Designing a minibinder against a HECT domain-containing protein

The target is a HECT domain-containing protein from Dreissena polymorpha, and the sequence shown may be only one domain of it.

Target sequence: MGKICQGIKVYPGLWTSVKESDINELYHSMRPTVPGVLSRIKYEFSDHSITLRCAEERIKEYLKIFIEDHIGDQGLPKLLQYWTASNILVVPTLHVSFTSQEGAERCPFVNSCIAQLNLSRMFVSCEEFVHEFKCYLNSREAQAFDSI

Starting binder, 79 residues: SEDEDEAKVLLAFSRYELNQYRRFLREASASPDAARKAAYYKRQFQENKQLLQKFHEEKPGAFSEDQLAEADSLLKELQ

The predicted pose of the binder on its target:
Amino acid sequence: MGKICQGIKVYPGLWTSVKESDINELYHSMRPTVPGVLSRIKYEFSDHSITLRCAEERIKEYLKIFIEDHIGDQGLPKLLQYWTASNILVVPTLHVSFTSQEGAERCPFVNSCIAQLNLSRMFVSCEEFVHEFKCYLNSREAQAFDSI
Amino acid sequence: SEDEDEAKVLLAFSRYELNQYRRFLREASASPDAARKAAYYKRQFQENKQLLQKFHEEKPGAFSEDQLAEADSLLKELQ
């Protein structure tokens, strides 16, 4: 049973009209897609520096490659759980903001209450960005599993 | 500030591109792929160096003391 089924326990009259298979079909139809996620991203670009904007455009391209080629449709629930605190796409807008943190401080971070992902503009290659973001996402999953 | 962030970006990208050029240059005589990559990073470094030169002249106050030394060093490379 998914999370939706636990909500149904609270409203037994509603449950008598809805089959388990109908709930599963609705849940699967709500699965995120790569185009659906990419189309909802709003980038908070620098407006006053061509150099910063160019770096941010690079990060936008790296994130697109990451989502398309390294996450895919099957990996989106984990990414969205991190970004929005929900494994399905329930927000109208996904926000990306930028910092200039370097070295150990350039890890991504989120404010999931407003669906904001903060990315350092200091990645100089796509390979570097993808590797570090994958490592970060994998460590959060392992940490959450180990803690409870 | 935005100017301090721009200085960081220009230095980091120029440094990276120069390092990649040197890395692939060492292999270029034995590998056509390494020679192609060396040529690519040389071109990228020279383009970025022009941006660094202009920003350094227009906004030297955006750089720390260590960053000014690095900028001066990078601007002399491949001249």
């Amino acid at each position: 049973m998914g999370k939706i089924c636990q909500g149904i326990k609270v409203y037994p009259g509603l449950w008598t009209s809805v089959k388990e298979s109908d709930i599963n079909e609705l849940y699967h139809s709500m699965r995120p897609t790569v185009p659906g996620v990419l189309s909802r991203i709003k980038y908070e670009f620098s407006d006053h520096s061509i150099t910063l904007r160019c770096a941010e455009e690079r990060i936008k391209e790296y994130l697109k490659i990451f989502i398309e080629d390294h996450i895919g449709d099957q990996g989106l629930p984990k990414l969205l759980q991190y970004w929005t605190a929900s494994n399905i796409l329930v927000v109208p807008t996904l926000h990306v903001s930028f910092t200039s943190q370097e070295g150990a401080e350039r890890c991504p971070f989120v404010n999931s209450c407003i669906a904001q992902l903060n990315l350092s503009r200091m990645f100089v290659s796509c390979e570097e960005f993808v590797h570090e973001f994958k490592c970060y996402l994998n460590s959060r999953e392992a940490q959450a599993f180990d803690s409870i | 500030s935005e100017d301090e962030d721009e200085a960081k970006v220009l230095l980091a990208f120029s440094r990276y591109e120069l390092n990649q050029y040197r890395r692939f240059l060492r292999e270029a005589s034995a590998s056509p792929d390494a020679a192609r990559k060396a040529a690519y990073y040389k071109r990228q470094f020279q383009e970025n160096k022009q941006l660094l030169q202009k920003f350094h002249e227009e906004k030297p106050g955006a750089f720390s003391e260590d960053q000014l030394a690095e900028a001066d060093s990078l601007l002399k490379e491949l001249q």

The target's site combines helical residues (Thr51, Leu52, Ala55, Arg58, Glu127, Glu128) with loop residues (His48, Ser49, Ser100, Glu102, Arg106 and Arg121 through Ser125). The starting binder lays its first helix across this surface. All structures here are computed, and every verdict on binding is a prediction from those models rather than a measurement.

Each step mutates the current lead, the best design so far, and is compared with it. Mutations are always in the binder.

Step 1. What happens when V9I enlarges a hydrophobic side chain in helix 1? Result: Predicted binding is about the same, so the starting design stays. Val9 lies against the target's Thr51, Leu52, Ala55 and Arg121. Isoleucine trades Leu52 for Met122, while binder Asp5 loses its hydrogen bond to target Ser100. The extra carbon seems to redistribute contacts without improving the fit.

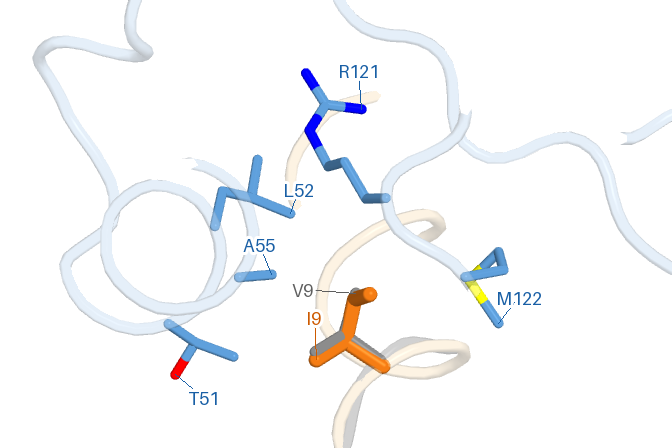
V9I beside target Thr51, Leu52, Ala55, Arg121 and Met122, with the old side chain gray, the new one orange and target residues blue. In every panel, a dashed line is a polar contact in that particular model; only those that persist from model to model count as bonds in the text.

Step 2. How does E17R, a charge reversal in helix 1, affect binding? Result: It is predicted to weaken binding and is dropped. Glu17 forms a salt bridge with the target's Arg58. Arginine replaces that attraction with a nearby like charge, and repulsion is a likely cause.

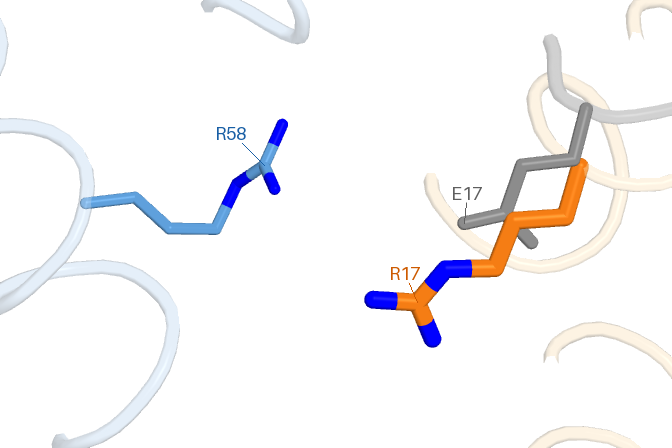
E17R next to target Arg58.

Step 3. What does D5R do near the start of helix 1? Result: The mutation is computed to be strongly unfavorable and is discarded. Asp5 touches the target's Leu52 and Ser100, hydrogen-bonds to Ser100 and pairs with the charge of Arg121. The variant cannot be placed reliably on the target, so its contacts are unknown. A long, positive side chain plausibly suits neither the space nor the neighboring arginine.

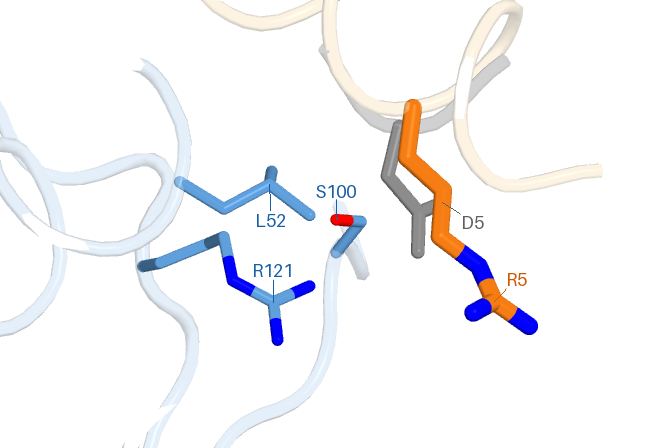
D5R with target Leu52, Ser100 and Arg121.

Step 4. Does added bulk from A12V in helix 1 matter? Result: Predicted binding hardly moves, and alanine stays. Ala12 only grazes the target's Met122 and Val124. Valine settles against Met122, but binder Val9 loses touch with target Arg121, so gain and loss may cancel.

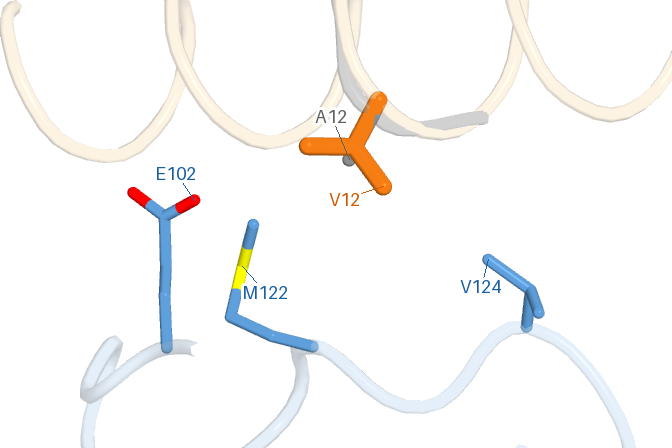
A12V near target Glu102, Met122 and Val124.

Step 5. What follows when Y16Q swaps a helix 1 ring for an amide? Result: Y16Q is predicted to strengthen binding and enters the current lead. Tyr16 simply rests on the target's Val124. Glutamine keeps that contact and hydrogen-bonds to Arg106 and the Met122 backbone, so a flexible polar group appears to suit this loop. Binder Val9, Ala12 and Phe13 also come against Met122. The gain comes even though Val9 leaves target Ala55 and Glu17 loses its salt bridge to Arg58.

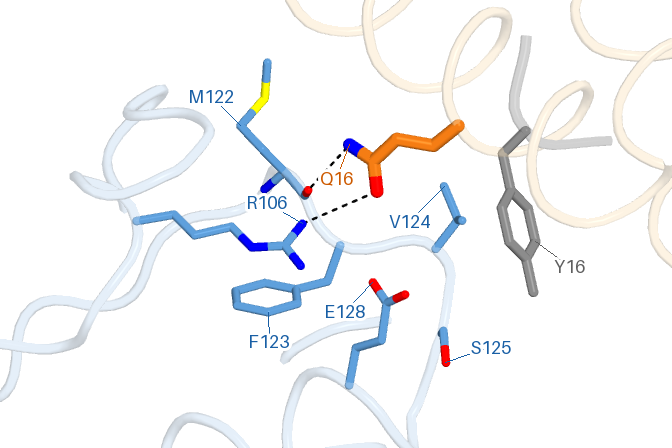
Y16Q among target Arg106, Met122, Phe123 and Val124.

Step 6. How do E2D in helix 1 and Y41I in helix 2 fare together? Result: The pair is predicted to weaken binding greatly and is rejected. Asp2 keeps glutamate's contacts with the target's His48 and Leu52 and adds a hydrogen bond to His48. Tyr41 only brushes target Val124 and Ser125, and isoleucine makes no lasting contact. Binder Val9 and Ala12 lose target Met122, and Val9 trades Leu52 for Ala55, while binder Lys8 gains Met122. This step alone cannot separate the two mutations.

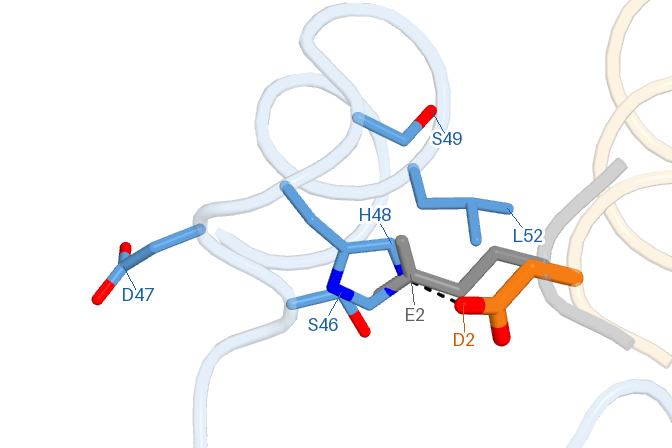
E2D beside target His48, Ser49 and Leu52.

Step 7. What is the effect of K37R in helix 2? Result: It is computed to be neutral and is not kept. Lys37 has no stable partner on the target, whereas arginine forms a salt bridge with Glu127. A charge pair at the edge of the site may be worth little because water competes for both partners.

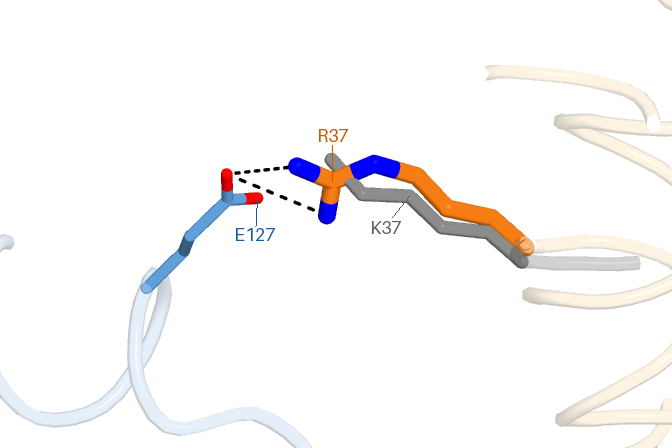
K37R with target Glu127.

Step 8. What comes of turning a positive charge in helix 1 negative with R15E? Result: The change is computed to be unfavorable, so arginine stays. Arg15 makes a salt bridge with the target's Glu102, while glutamate finds no regular partner. This acidic loop residue apparently favors a positive charge opposite it.

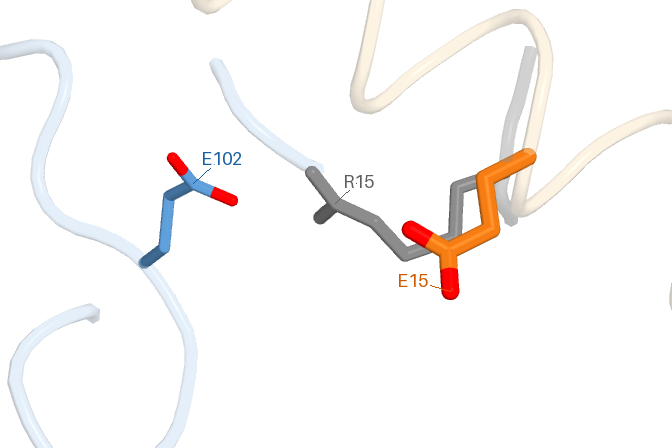
R15E opposite target Glu102.

Step 9. How does F13M, in the middle of helix 1, compare? Result: Binding is predicted to stay much the same, and the current lead keeps phenylalanine. Phe13 fits against the target's Ala55, Arg58, Met122 and Val124. Methionine retains only Val124, while binder Glu2 picks up target Ser49. The contacts do not explain why so much lost packing costs so little.

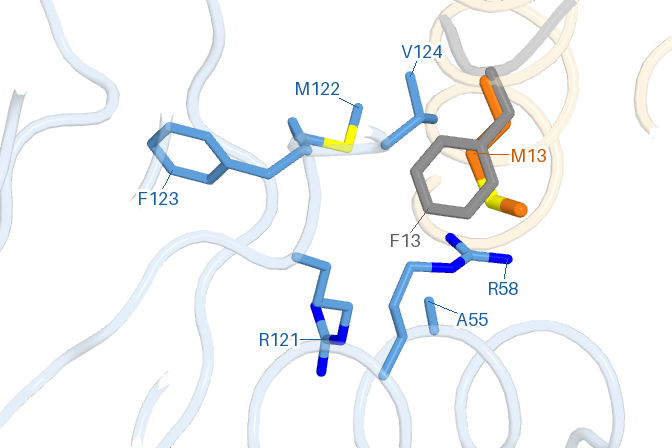
F13M among target Ala55, Arg58, Met122 and Val124.

Step 10. What does E6K do in the early turns of helix 1? Result: It is predicted to weaken binding sharply and is set aside. Glu6 hydrogen-bonds to the target's Ser49 and Thr51. Lysine lies against Thr51 and Leu52 but makes neither bond, probably because it cannot accept hydrogen bonds from hydroxyls as a carboxylate does. The return of the salt bridge between binder Glu17 and target Arg58 does not compensate.

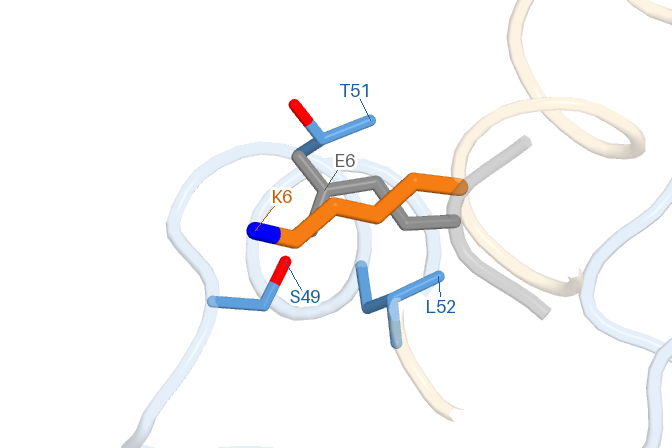
E6K facing target Ser49, Thr51 and Leu52.

Step 11. What happens when F13Y adds a hydroxyl to the ring in helix 1? Result: This is computed to be favorable, and Tyr13 joins Gln16 in the current lead. Tyrosine preserves the ring's packing on the target's Ala55, Arg58, Met122 and Val124 and extends it to Phe123. It also hydrogen-bonds to the backbone of Arg121 and Phe123. The hydroxyl likely helps by satisfying loop backbone groups that phenylalanine cannot.

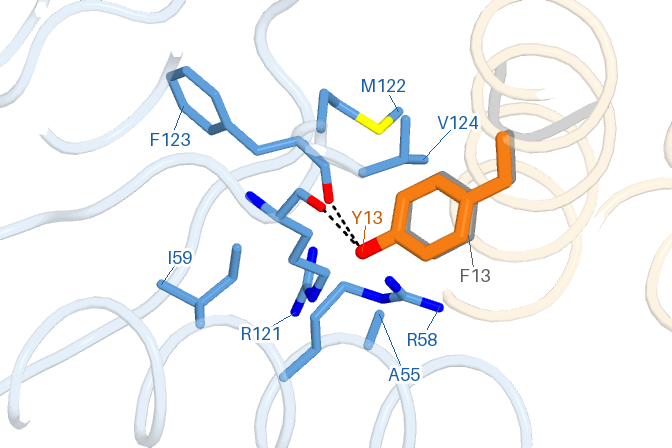
F13Y with target Ala55, Arg58 and Arg121 through Val124.

Step 12. How does a ring at position 5 of helix 1, D5H, perform? Result: Histidine is predicted to weaken binding, so Asp5 remains. His5 keeps the contact with the target's Leu52 and the hydrogen bond to Ser100, but loses the salt bridge to Arg121, which binder Val9 also stops touching. Binder Glu2 and Lys8 gain hydrogen bonds to the target backbone, to no net benefit. Lost charge, added bulk or both could be responsible.

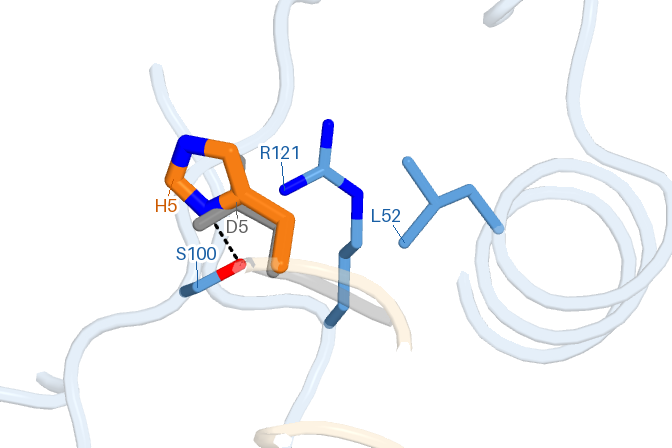
D5H beside target Leu52, Ser100 and Arg121.

Step 13. What does making a helix 1 leucine polar with L10Q do? Result: The mutation is computed to be unfavorable and is not adopted. Leu10 leans on the target's Thr51. Glutamine does too and adds a hydrogen bond to it, while binder Glu2 loses target His48. The new bond may not repay the cost of replacing a hydrophobic group with an amide that must shed water.

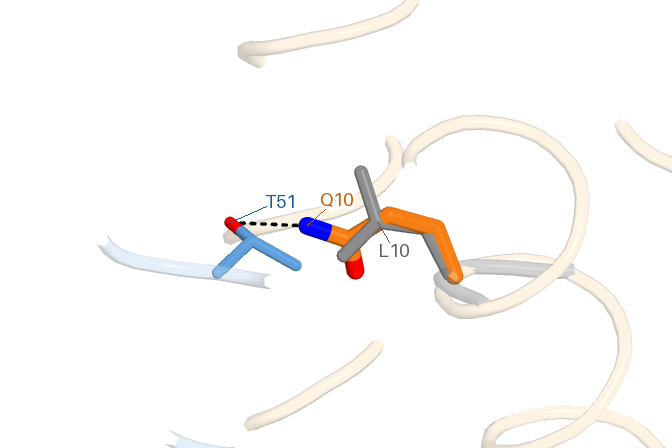
L10Q against target Thr51.

Step 14. What is the outcome of Y41P in helix 2? Result: Proline is predicted to weaken binding severely, and tyrosine stays. The faint contact with the target's Val124 and Ser125 disappears, binder Val9 and Ala12 lose target Met122, and binder Glu2 loses His48. Proline can disrupt a helix, but the same Met122 contacts vanish in the isoleucine variant of step 6. Tyr41 may therefore help hold helix 1 in position.

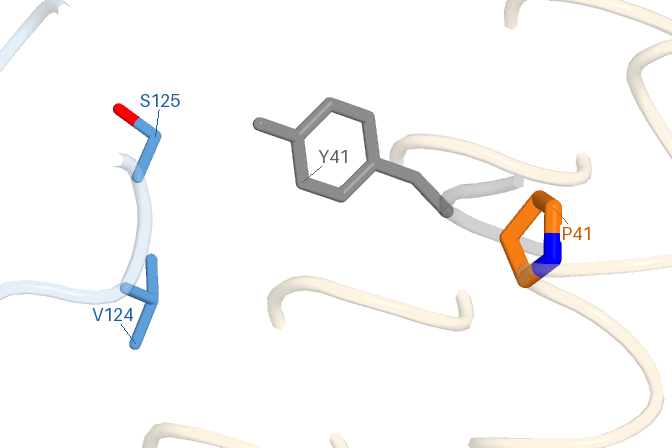
Y41P near target Val124 and Ser125.

Step 15. How does E2D in helix 1 behave alone? Result: It leaves predicted binding essentially unchanged and is not carried forward. Glu2 touches the target's His48 and Leu52, and the shorter aspartate keeps only Leu52. This tolerance points to Y41I as the likelier cause of the loss in step 6, although the current lead has since gained Tyr13.

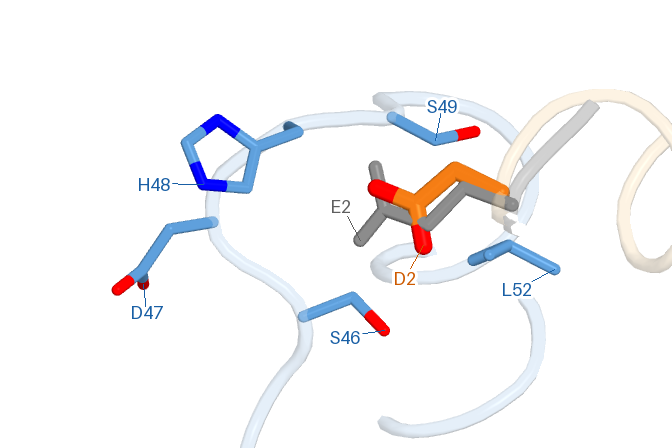
E2D with target His48, Ser49 and Leu52.

Step 16. What happens when D3S and E17N remove two negative charges from helix 1? Result: Together they are predicted to strengthen binding, and both enter the current lead. Position 3 has no persistent target contact before or after, and Asn17 rests on the target's Val124 just as Glu17 does. Binder Glu6 gains packing on target Ser49 and Leu52 but loses its hydrogen bond to Thr51, while binder Glu2 and Val9 lose Leu52. These shifts offer no clear explanation, and neither mutation can be credited alone.

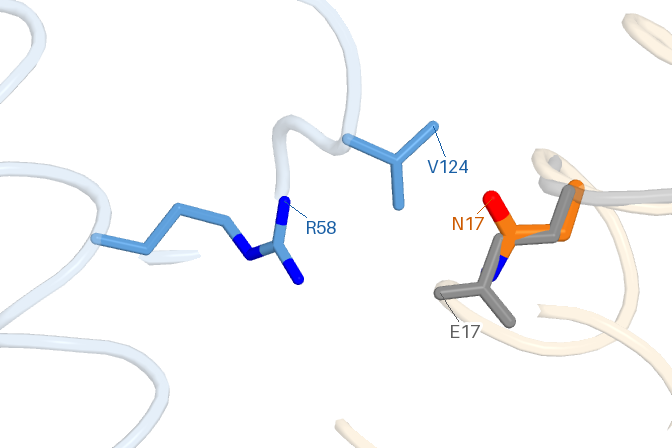
E17N near target Arg58 and Val124.

Step 17. How do D5N and Q20R, toward opposite ends of helix 1, combine? Result: The pair is computed to be about neutral, and the current lead stands. Asn5 keeps the hydrogen bond to the target's Ser100 but gives up the salt bridge to Arg121. Arg20 replaces glutamine's hydrogen bond to target Glu128 with a salt bridge and touches Ser125, while binder Gln16 loses a hydrogen bond to the Val124 backbone. One salt bridge may offset the other, or both mutations may be mild.

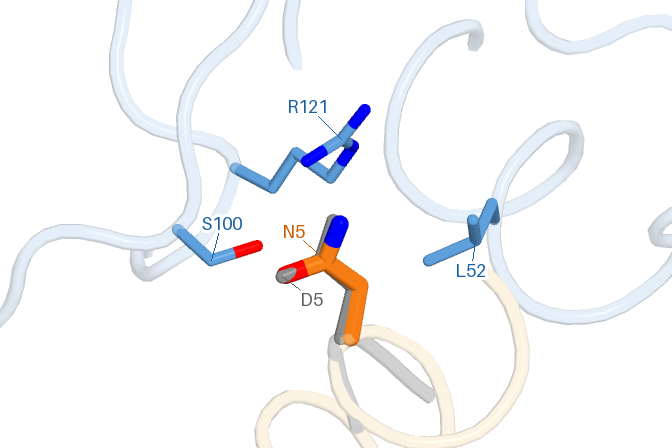
D5N with target Leu52, Ser100 and Arg121.

Step 18. Does neutralizing the tip of helix 1 with E2Q make a difference? Result: Predicted binding is similar, so Glu2 stays. Glutamate touches the target's His48 and Ser49, whereas glutamine keeps Ser49 and hydrogen-bonds to the His48 backbone. Neither charge nor exact length seems to matter much here.

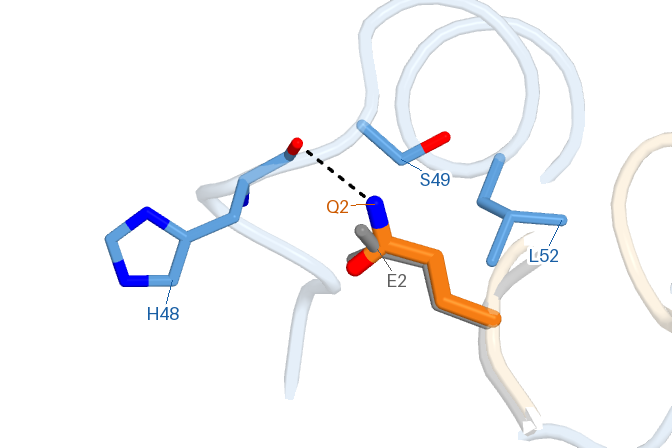
E2Q beside target His48, Ser49 and Leu52.

Step 19. What do D5Y in helix 1 and Q44Y in helix 2 do together? Result: They are computed to be highly unfavorable and are dropped. In the current lead, Asp5 engages the target's Leu52, Ser100 and Arg121, while Gln44 scarcely reaches Arg58. The variant has no dependable bound model. Bulk at position 5 is a reasonable suspect given the arginine and histidine results, but Q44Y may contribute.

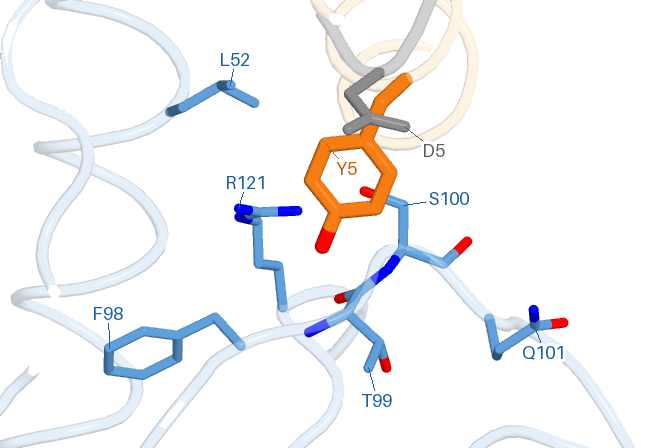
D5Y laid onto the earlier design's pose, near target Leu52, Ser100 and Arg121.

The best design overall comes from step 16 and carries D3S, F13Y, Y16Q and E17N. It is predicted to bind far more strongly than the start, and its interface is modeled with confidence.

Final sequence: SESEDEAKVLLAYSRQNLNQYRRFLREASASPDAARKAAYYKRQFQENKQLLQKFHEEKPGAFSEDQLAEADSLLKELQ

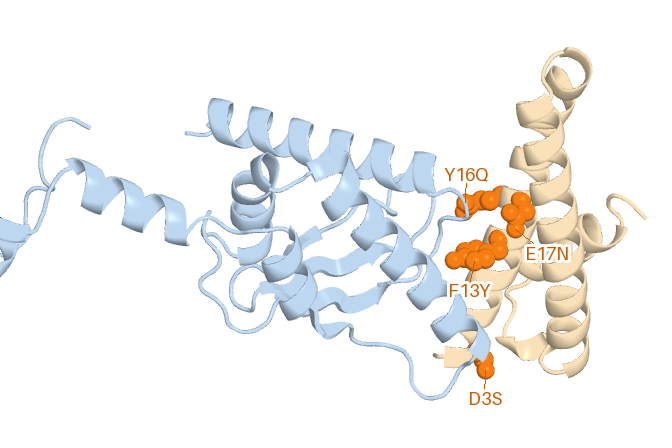
The whole final complex, with the target pale blue, the binder pale orange and side chains that differ from the start as orange spheres.

What does this target want from a binder? The predictions favor a helix that combines packing with hydrogen bonds to the backbone of the target's Arg121 to Val124 loop. Binder Tyr13 and Gln16 supply those bonds, while the nonpolar Val9, Leu10 and Ala12 cover target Thr51 and Met122. Among the polar anchors, they favor a small side chain at binder position 5, preferably aspartate, facing Ser100 and Arg121, glutamate at 6 for Ser49, and arginine at 15 for Glu102. Binder Gln20 adds a hydrogen bond to Glu128, and Ser3 and Asn17 are favored as a pair.

The models argue against bulk at binder position 5, positive charge at 5, 6 or 17, negative charge at 15, glutamine at 10, and replacing Tyr41, despite its slight contact. Conservative changes at 2, 9, 12 and 37 make little predicted difference, even when they add a hydrogen bond or salt bridge.